The target was deoxyuridine 5'-triphosphate nucleotidohydrolase from Anaeromyxobacter sp., an enzyme that hydrolyses dUTP to dUMP. The site lay across several strands, their neighbouring loops and a short helical stretch.

Target sequence: MPVTVKVRRVGQRGPPLELPRYETDGAAGLDLRADEPVTLAPGERRLVPTGLALEIPPGHEGQVRPRSGLAVRHGVGMVNAPGTIDSDYRGEVGVVLVNHGQEPVTFARGDRIAQLVIGPVVRAELALVEDLASSGRGGGGFGSTGR

Starting 75-residue minibinder: ETLLERFADRMDEYELDNFYGYLIVKLGLLGIKVTAEEVENVDVPDELLRKYYEEFRKMFREWRRELRGIYRRGR

A model of the two together, with the target as the first chain:
Amino acid sequence: MPVTVKVRRVGQRGPPLELPRYETDGAAGLDLRADEPVTLAPGERRLVPTGLALEIPPGHEGQVRPRSGLAVRHGVGMVNAPGTIDSDYRGEVGVVLVNHGQEPVTFARGDRIAQLVIGPVVRAELALVEDLASSGRGGGGFGSTGR
Amino acid sequence: ETLLERFADRMDEYELDNFYGYLIVKLGLLGIKVTAEEVENVDVPDELLRKYYEEFRKMFREWRRELRGIYRRGR
């Protein structure tokens, strides 16, 4: 069931941090940690490095997602959410955070700042047809926003 | 349907999470304290809500555009 994701440490910003892990048996994602201390001034956007690069196997992708409640509890949002990591990306994983508030917010090195979810992706082969089969949903264009 | 509900329908779940955080902070600066549970149903003048929505959407969409493809080959 689990797939192997190779991970390499990059950046050399201090002693090795704990590798991401699932905090519970039911957790959807692996915790990502800041690889350096950061203070976000009011309104500031900052790319926070994780110190990790990944080799995600073909047929899979990574998604960087915000931690629950970060924006409402700390006024800090994640701008690049969802951040899709293609299987051939080898660069360092970084998390772009923004401080919406009027006070500085500080994260220490090692603080959890996001989560990484690994999921399968299916490649499609398109078959051009003249007609589509009927469905129970009807034939509305442009999805729900096209109404 | 409230104005806030209409705005919420125009945002994905990640953008909306950021917007609610933004609202909580902006309203707090005006002395209006709103919790995470309360923000989805906050009762503020439509004019103020529209101002914050427009400021947020312009700012946040530009930021997301700058970061599109950040984890793709050749980036």
């Amino acid at each position: 069931m689990p797939v192997t994701v190779k991970v390499r440490r990059v950046g050399q910003r201090g002693p090795p941090l704990e590798l991401p892990r699932y905090e519970t048996d039911g957790a959807a994602g692996l915790d990502l940690r800041a690889d350096e201390p950061v203070t976000l001034a009011p309104g500031e956007r900052r790319l926070v490095p994780t110190g990790l690069a990944l080799e995600i196997p073909p047929g899979h992708e990574g998604q960087v997602r915000p931690r629950s409640g970060l924006a409402v509890r700390h006024g800090v949002g994640m701008v690049n959410a969802p951040g899709t990591i293609d299987s051939d990306y080898r660069g360092e994983v970084g998390v772009v955070l923004v401080n919406h508030g009027q006070e500085p917010v500080t994260f220490a090195r090692g603080d959890r700042i996001a989560q990484l979810v690994i999921g399968p992706v299916v490649r499609a082969e398109l078959a051009l047809v003249e007609d589509l089969a009927s469905s129970g949903r009807g034939g509305g264009g442009f999805g729900s926003t096209g109404r | 349907e409230t104005l806030l509900e209409r705005f919420a329908d125009r945002m994905d779940e990640y953008e909306l999470d950021n917007f609610y955080g933004y609202l909580i902070v902006k309203l707090g600066l005006l002395g209006i304290k709103v919790t995470a549970e309360e923000v989805e149903n906050v009762d503020v003048p439509d004019e103020l809500l529209r101002k914050y929505y427009e400021e947020f959407r312009k700012m946040f969409r530009e930021w997301r555009r700058e970061l599109r493809g950040i984890y793709r080959r050749g980036r």

All structures and outcomes came from computational prediction, and binding was never measured. Each variant was made from and compared with the best design so far, called the reference. Mutations always refer to the binder.

## Variant 1: N18P+Y71E

With N18P+Y71E on the binder, predicted binding fell. Neither the starting design nor the variant could be placed reliably on the target, so contacts offered no explanation. Proline may have disturbed helix 2, while glutamate replaced an aromatic ring in the C-terminal loop.

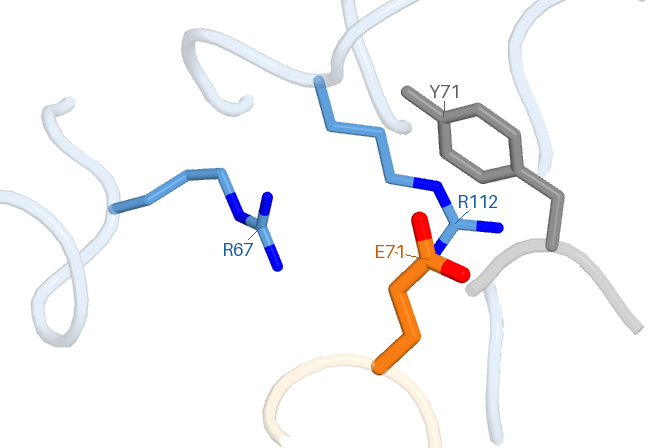
Y71E near target R67 and R112, with the old binder laid onto the new pose; in all close-ups the old side chain is gray, the new one orange and target residues blue. Each close-up shows one of several predicted models, with close polar atoms joined by dashes; a bond that most other predictions lack is treated as absent in the text.

## Variant 2: I24M+R73K

When I24M+R73K was introduced, the prediction was essentially no change in binding. Both mutations were conservative, keeping a hydrophobic residue in helix 2 and a positive charge in the C-terminal loop. The binding mode remained uncertain.

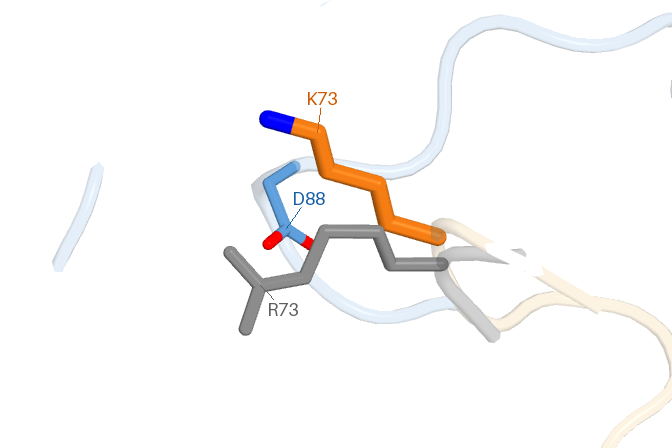
R73K with target D88.

## Variant 3: Y14F+R64Q

Y14F+R64Q was examined next, and it diminished predicted binding. The pair removed a hydroxyl from helix 2 and a positive charge from helix 3. Without a dependable model of the complex, neither loss could be tied to a contact.

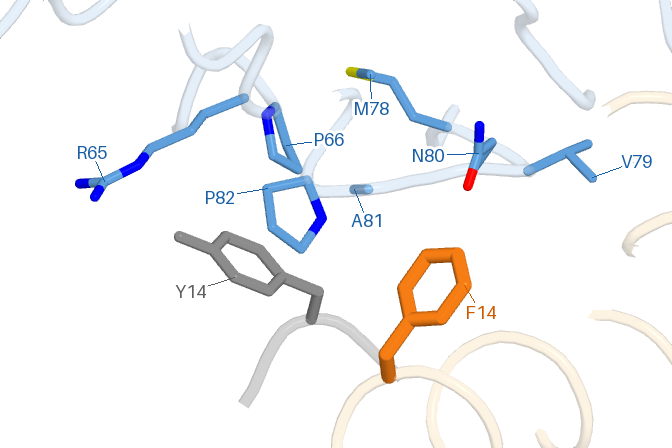
Y14F with target R65, P66 and M78 through P82.

## Variant 4: D17E+L29M

Benchmarked against the reference, D17E+L29M ranked about equally for predicted binding. These helix 2 mutations preserved an acid and a hydrophobic side chain, and the binder's placement stayed unresolved.

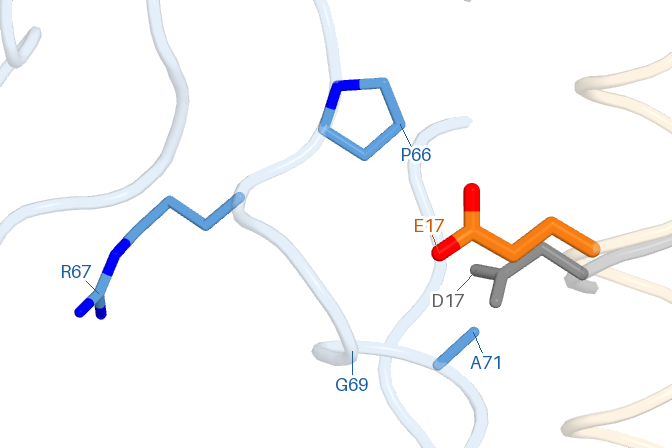
D17E with target P66, R67, G69 and A71.

## Variant 5: R64L+E66K

With R64L+E66K, computed binding went down. Helix 3 lost a positive charge at one position and had a negative charge reversed at another, but the complex was too uncertain to show which mattered.

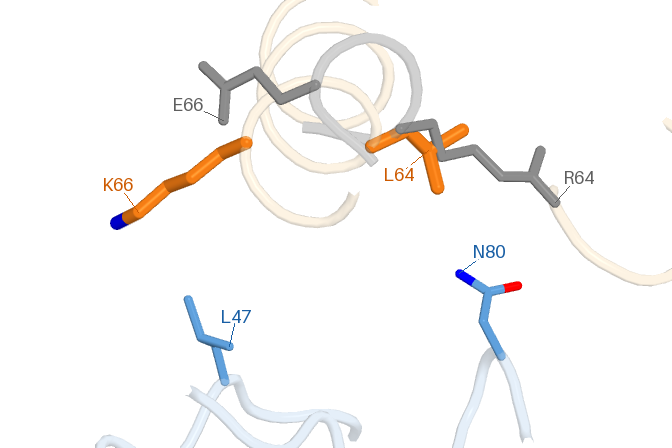
R64L+E66K near target L47 and N80, with the old binder laid onto the new pose.

## Variant 6: L29S+W63E

Introducing L29S+W63E impaired predicted binding. Hydrophobic side chains in helices 2 and 3 became polar, which could have cost packing within the binder or against the target. No trustworthy interface was available to distinguish the two.

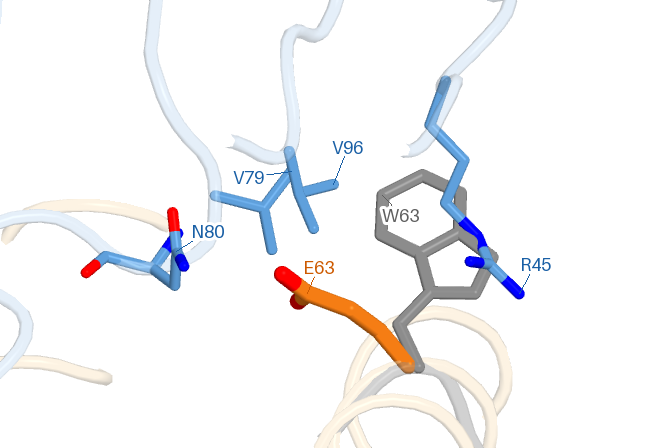
W63E near target R45, V79, N80 and V96, with the old binder laid onto the new pose.

## Variant 7: W63D+R72N

W63D+R72N reduced modelled binding. An acid again replaced the helix 3 tryptophan, this time alongside the loss of a positive charge in the C-terminal loop. The orientation remained in doubt, and the starting design was still the reference.

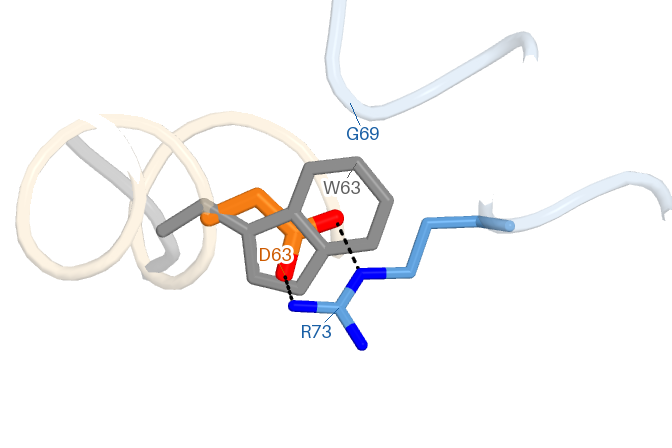
W63D near target G69 and R73, with the old binder laid onto the new pose.

## Variant 8: K26N+L67F

Against the reference, K26N+L67F ranked higher for predicted binding, and a well-defined complex appeared. In helix 3, binder F67 packed against target R45 and V96. In helix 2, binder N26 only grazed target H100 and Q102.

A phenyl ring offers a broad face to a valine and to the aliphatic stem of an arginine, so F67 may have helped seat the helix. The two mutations were not tested separately, however, and both were carried into the new reference.

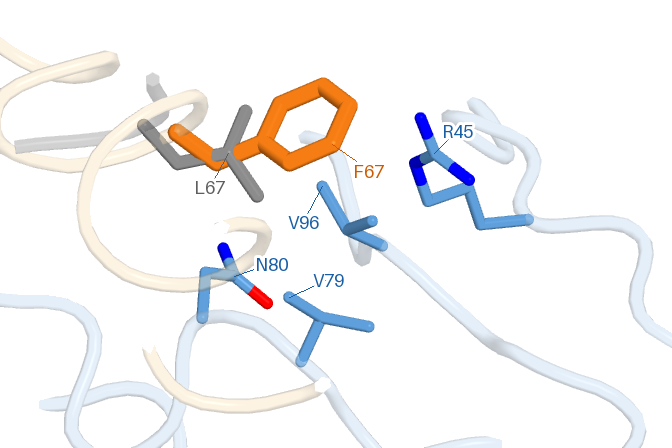
L67F with target R45, V79, N80 and V96.

## Variant 9: N18L+A36D

With N18L+A36D, predicted binding dropped sharply, and the binder lost its defined position. In the reference, binder N18 lay against target G77 and H100, hydrogen bonding to H100 and to the backbone of target M78. Leucine is similar in size but cannot make those side-chain bonds. Meanwhile, binder A36, in a loop, had packed on target V72, an unsuitable neighbour for a charged aspartate. Either change could have been responsible.

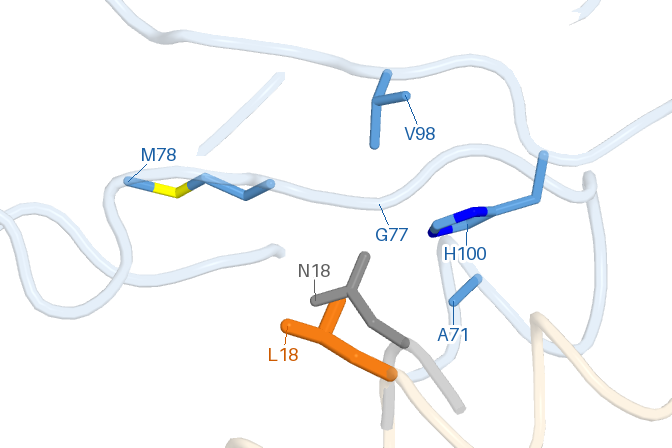
N18L near target A71, G77, M78, V98 and H100, with the variant laid onto the earlier design's pose.

## Variant 10: Y71F

When Y71F was introduced, predicted binding hardly changed. Binder Y71 had occupied a pocket formed by target V64, G83, T84, I85, Y89, V93 and G94, with hydrogen bonds to target N80 and the G94 backbone. Phenylalanine kept the packing and lost those bonds. Its backbone instead bonded to that of target D86, against which binder R72 now also packed.

The ring therefore seemed more important than the hydroxyl, although the new contacts may have offset a loss. The reference retained tyrosine.

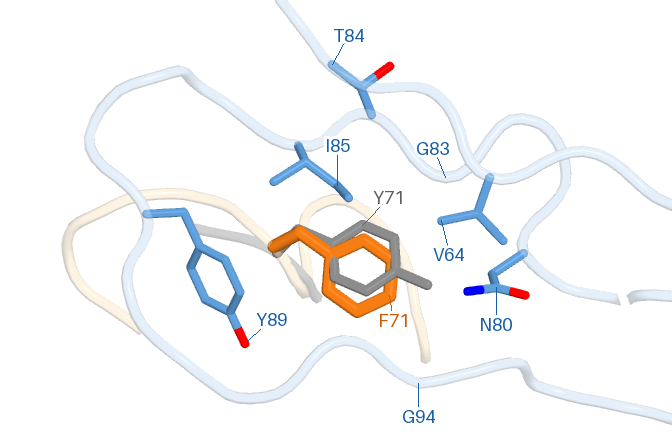
Y71F with target V64, N80, G83, T84, I85, Y89 and G94.

## Variant 11: N18H+Y71P

N18H+Y71P greatly diminished predicted binding and left no reliable placement. Histidine can hydrogen bond, but its bulkier ring may not have reproduced the fit of binder N18 against target M78 and H100. Proline could hardly fill the pocket that had held binder Y71, and it also constrains the backbone. The two effects could not be separated.

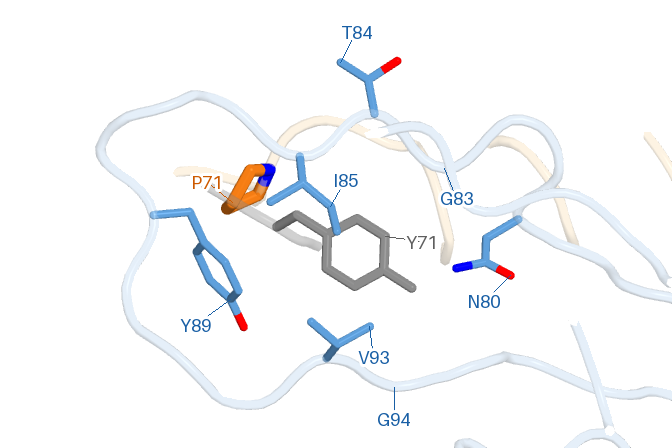
Y71P near target N80, G83, T84, I85, Y89, V93 and G94, with the variant laid onto the earlier design's pose.

## Variant 12: L29A

Compared with the reference, L29A ranked higher for predicted binding. This helix 2 position packed on target Q102 both before and after, so the contacts did not explain the gain. Alanine favours helices, and its methyl group may have been sufficient beside a polar glutamine. L29A was carried forward.

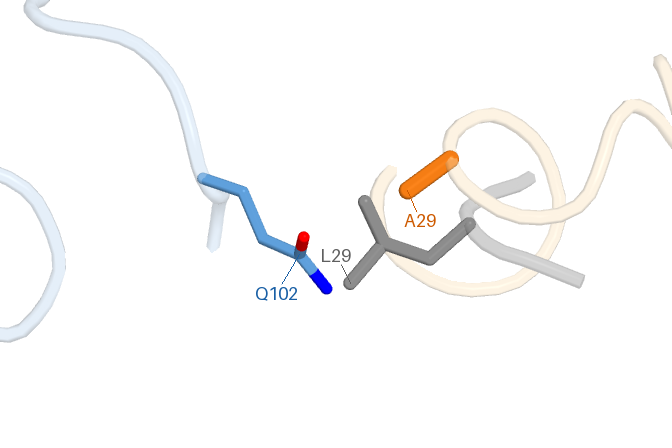
L29A with target Q102.

## Variant 13: E66Q+Y71T

With E66Q+Y71T, computed binding fell steeply, and the complex became uncertain. Binder E66 in helix 3 had formed a salt bridge with target R45, which neutral glutamine could not maintain. Threonine kept a hydroxyl at binder position 71 but lacked the ring that had packed around target I85 and Y89. The result was consistent with a need for that ring, though the lost charge may also have contributed.

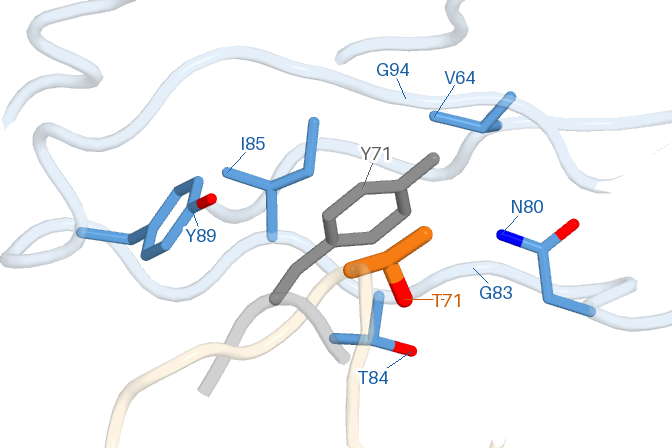
Y71T with target V64, N80, G83, T84, I85, Y89 and G94.

## Variant 14: E1A+R64K

Introducing E1A+R64K impaired predicted binding. The binder's first residue made no persistent target contact in either form. Binder R64 had hydrogen bonded to the backbone of target A81, whereas K64 merely brushed target V79. Lysine preserved the charge but has a shorter reach and fewer hydrogen bond donors. That made it the likelier cause, although E1A was not excluded.

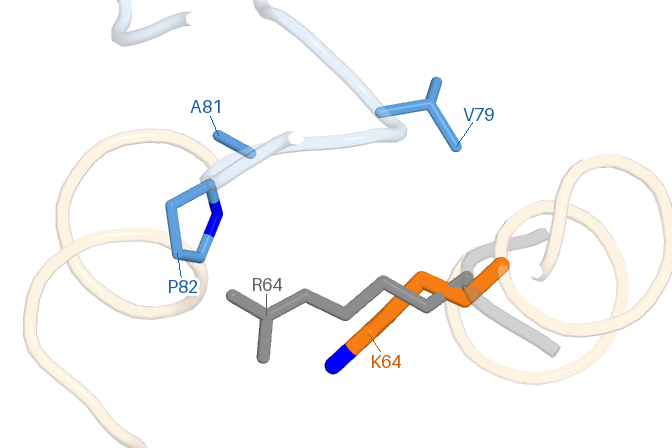
R64K with target V79, A81 and P82.

## Variant 15: A36P+M59K

A36P+M59K enhanced modelled binding. Binder P36 packed on target V72, as alanine had, while position 59 in helix 3 had no lasting target contact before or after. The contacts thus gave no clear reason. Proline may have stiffened the loop in a useful shape, or lysine may have suited helix 3 better. Both entered the reference.

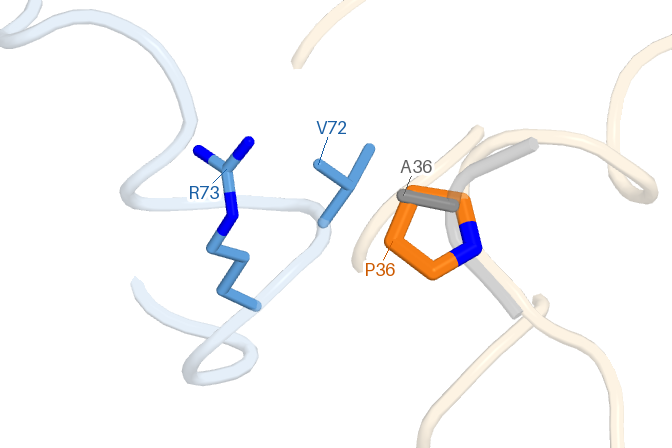
A36P with target V72 and R73.

## Variant 16: Y14I+A29G

Benchmarked against the reference, Y14I+A29G ranked far lower for predicted binding. Binder Y14 in helix 2 had packed on target R65, P66, A81 and P82 and hydrogen bonded to R65. Isoleucine retained only the packing on P66 and A81, and a new salt bridge from binder E13 to target R65 evidently did not compensate.

Binder G29 also scarcely reached target Q102, which alanine had packed against. Both mutations reduced contact, and glycine may additionally have loosened the helix.

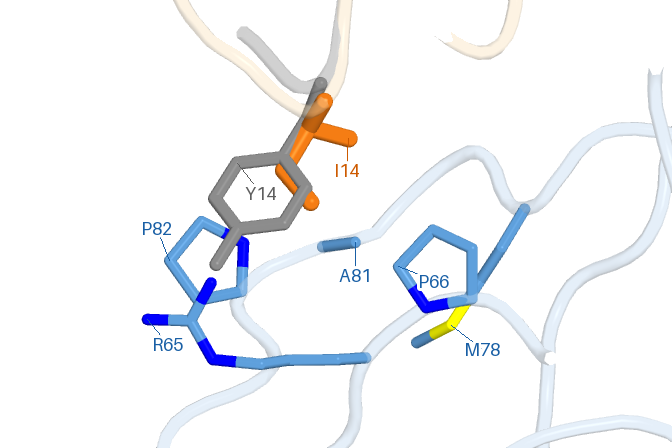
Y14I with target R65, P66, M78, A81 and P82.

## Variant 17: Y20K

With Y20K, predicted binding rose. The tyrosine in helix 2 had made only marginal contact with target V72, whereas lysine packed against it. Lysine's flexible hydrocarbon stem can lie along a valine while its charged tip stays in water, which may explain the gain. Binder V25 lost its packing on target G75, but the variant still became the reference.

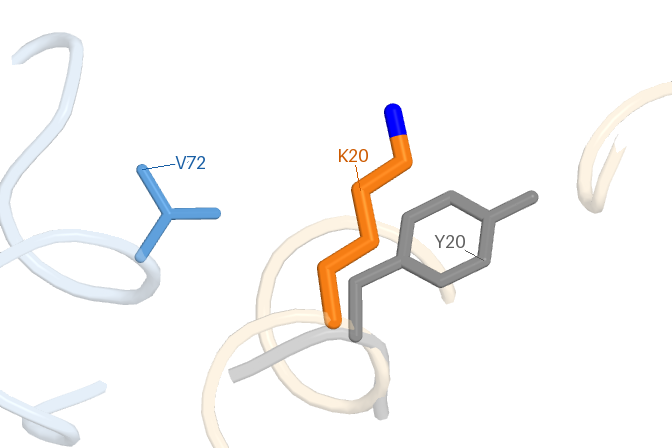
Y20K with target V72.

## Variant 18: W63Q+R64M

When W63Q+R64M was introduced, predicted binding was severely impaired, and the binder could no longer be positioned with confidence. Binder W63 had packed on target R45 and V98, a surface that the smaller, polar glutamine was poorly suited to cover. Methionine could not replace the hydrogen bond from binder R64 to the target A81 backbone. Both losses plausibly weakened the hold of helix 3.

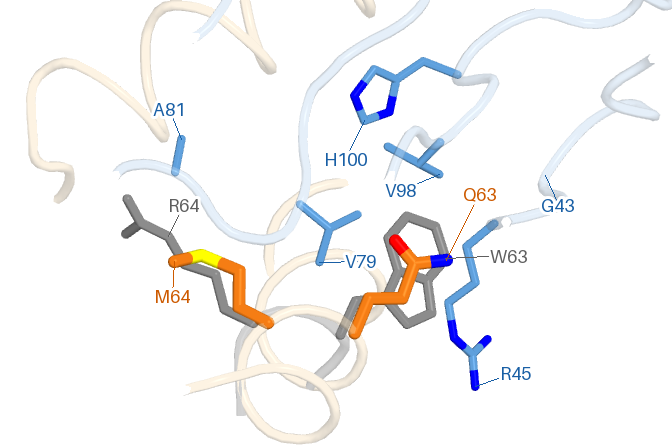
W63Q+R64M with target G43, R45, V79, A81, V98 and H100.

## Variant 19: P36V

P36V greatly diminished predicted binding. Valine still packed on target V72, but other contacts shifted. Binder K20 lost its packing on V72, and binder R75 lost its salt bridge to target D86, while binder V25 regained target G75. This suggested that position 36 influenced how the whole binder sat, perhaps through loop shape. Proline was retained.

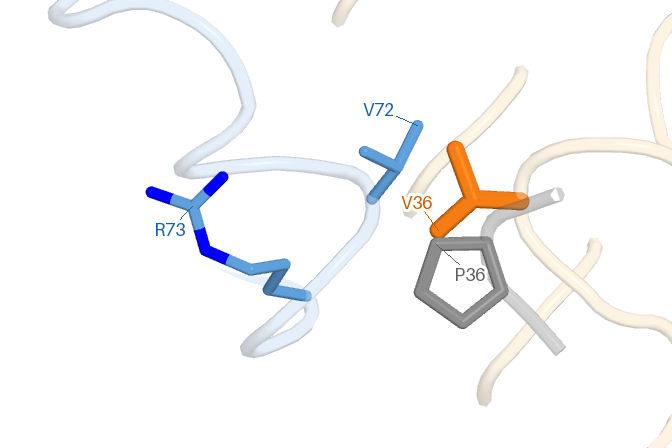
P36V with target V72 and R73.

## The resulting design

The best design was variant 17, which carried Y20K+K26N+L29A+A36P+M59K+L67F. It ranked far above the starting design for predicted binding and had a confidently modelled interface.

Final sequence: ETLLERFADRMDEYELDNFKGYLIVNLGALGIKVTPEEVENVDVPDELLRKYYEEFRKKFREWRREFRGIYRRGR

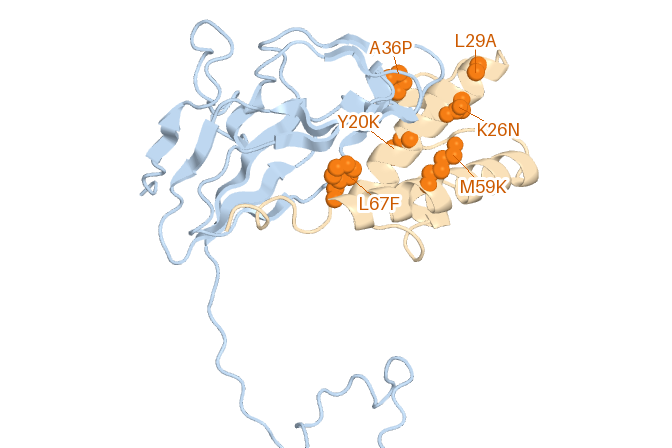
The final complex, with the target pale blue, the binder pale orange and side chains that differ from the start as orange spheres.

## What the target wants from a binder

The predictions favoured an aromatic ring at binder position 71, either tyrosine or phenylalanine, in the pocket around target I85 and Y89. Nearby, binder I70 packed on target L47, and binder R72 and R75 formed salt bridges with target D86.

In helix 3, they favoured large hydrophobic side chains, with binder F67 on target V96, W63 on target R45 and V98, and F60 on target V79 and H100. Arginine was preferred at position 64, where it reached the target A81 backbone.

In helix 2, the favoured design placed the ring of Y14 against target P66, A81 and P82. Its compact amides supplied hydrogen bonds, from N18 to target M78 and H100 and from N26 to target H100 and Q102. Binder Y22 and V25, with F56 from helix 3, also packed around target H100. Alanine suited position 29, and the nonpolar surfaces of binder K20, I24 and P36 covered target V72.

The predictions argued against removing the ring at binder position 71, making position 63 polar, replacing N18 or R64, or shrinking positions 14 and 29 together. Those warnings came from paired mutations, so individual contributions remained uncertain. Valine at position 36 was disfavoured on its own, even though it preserved the local contact.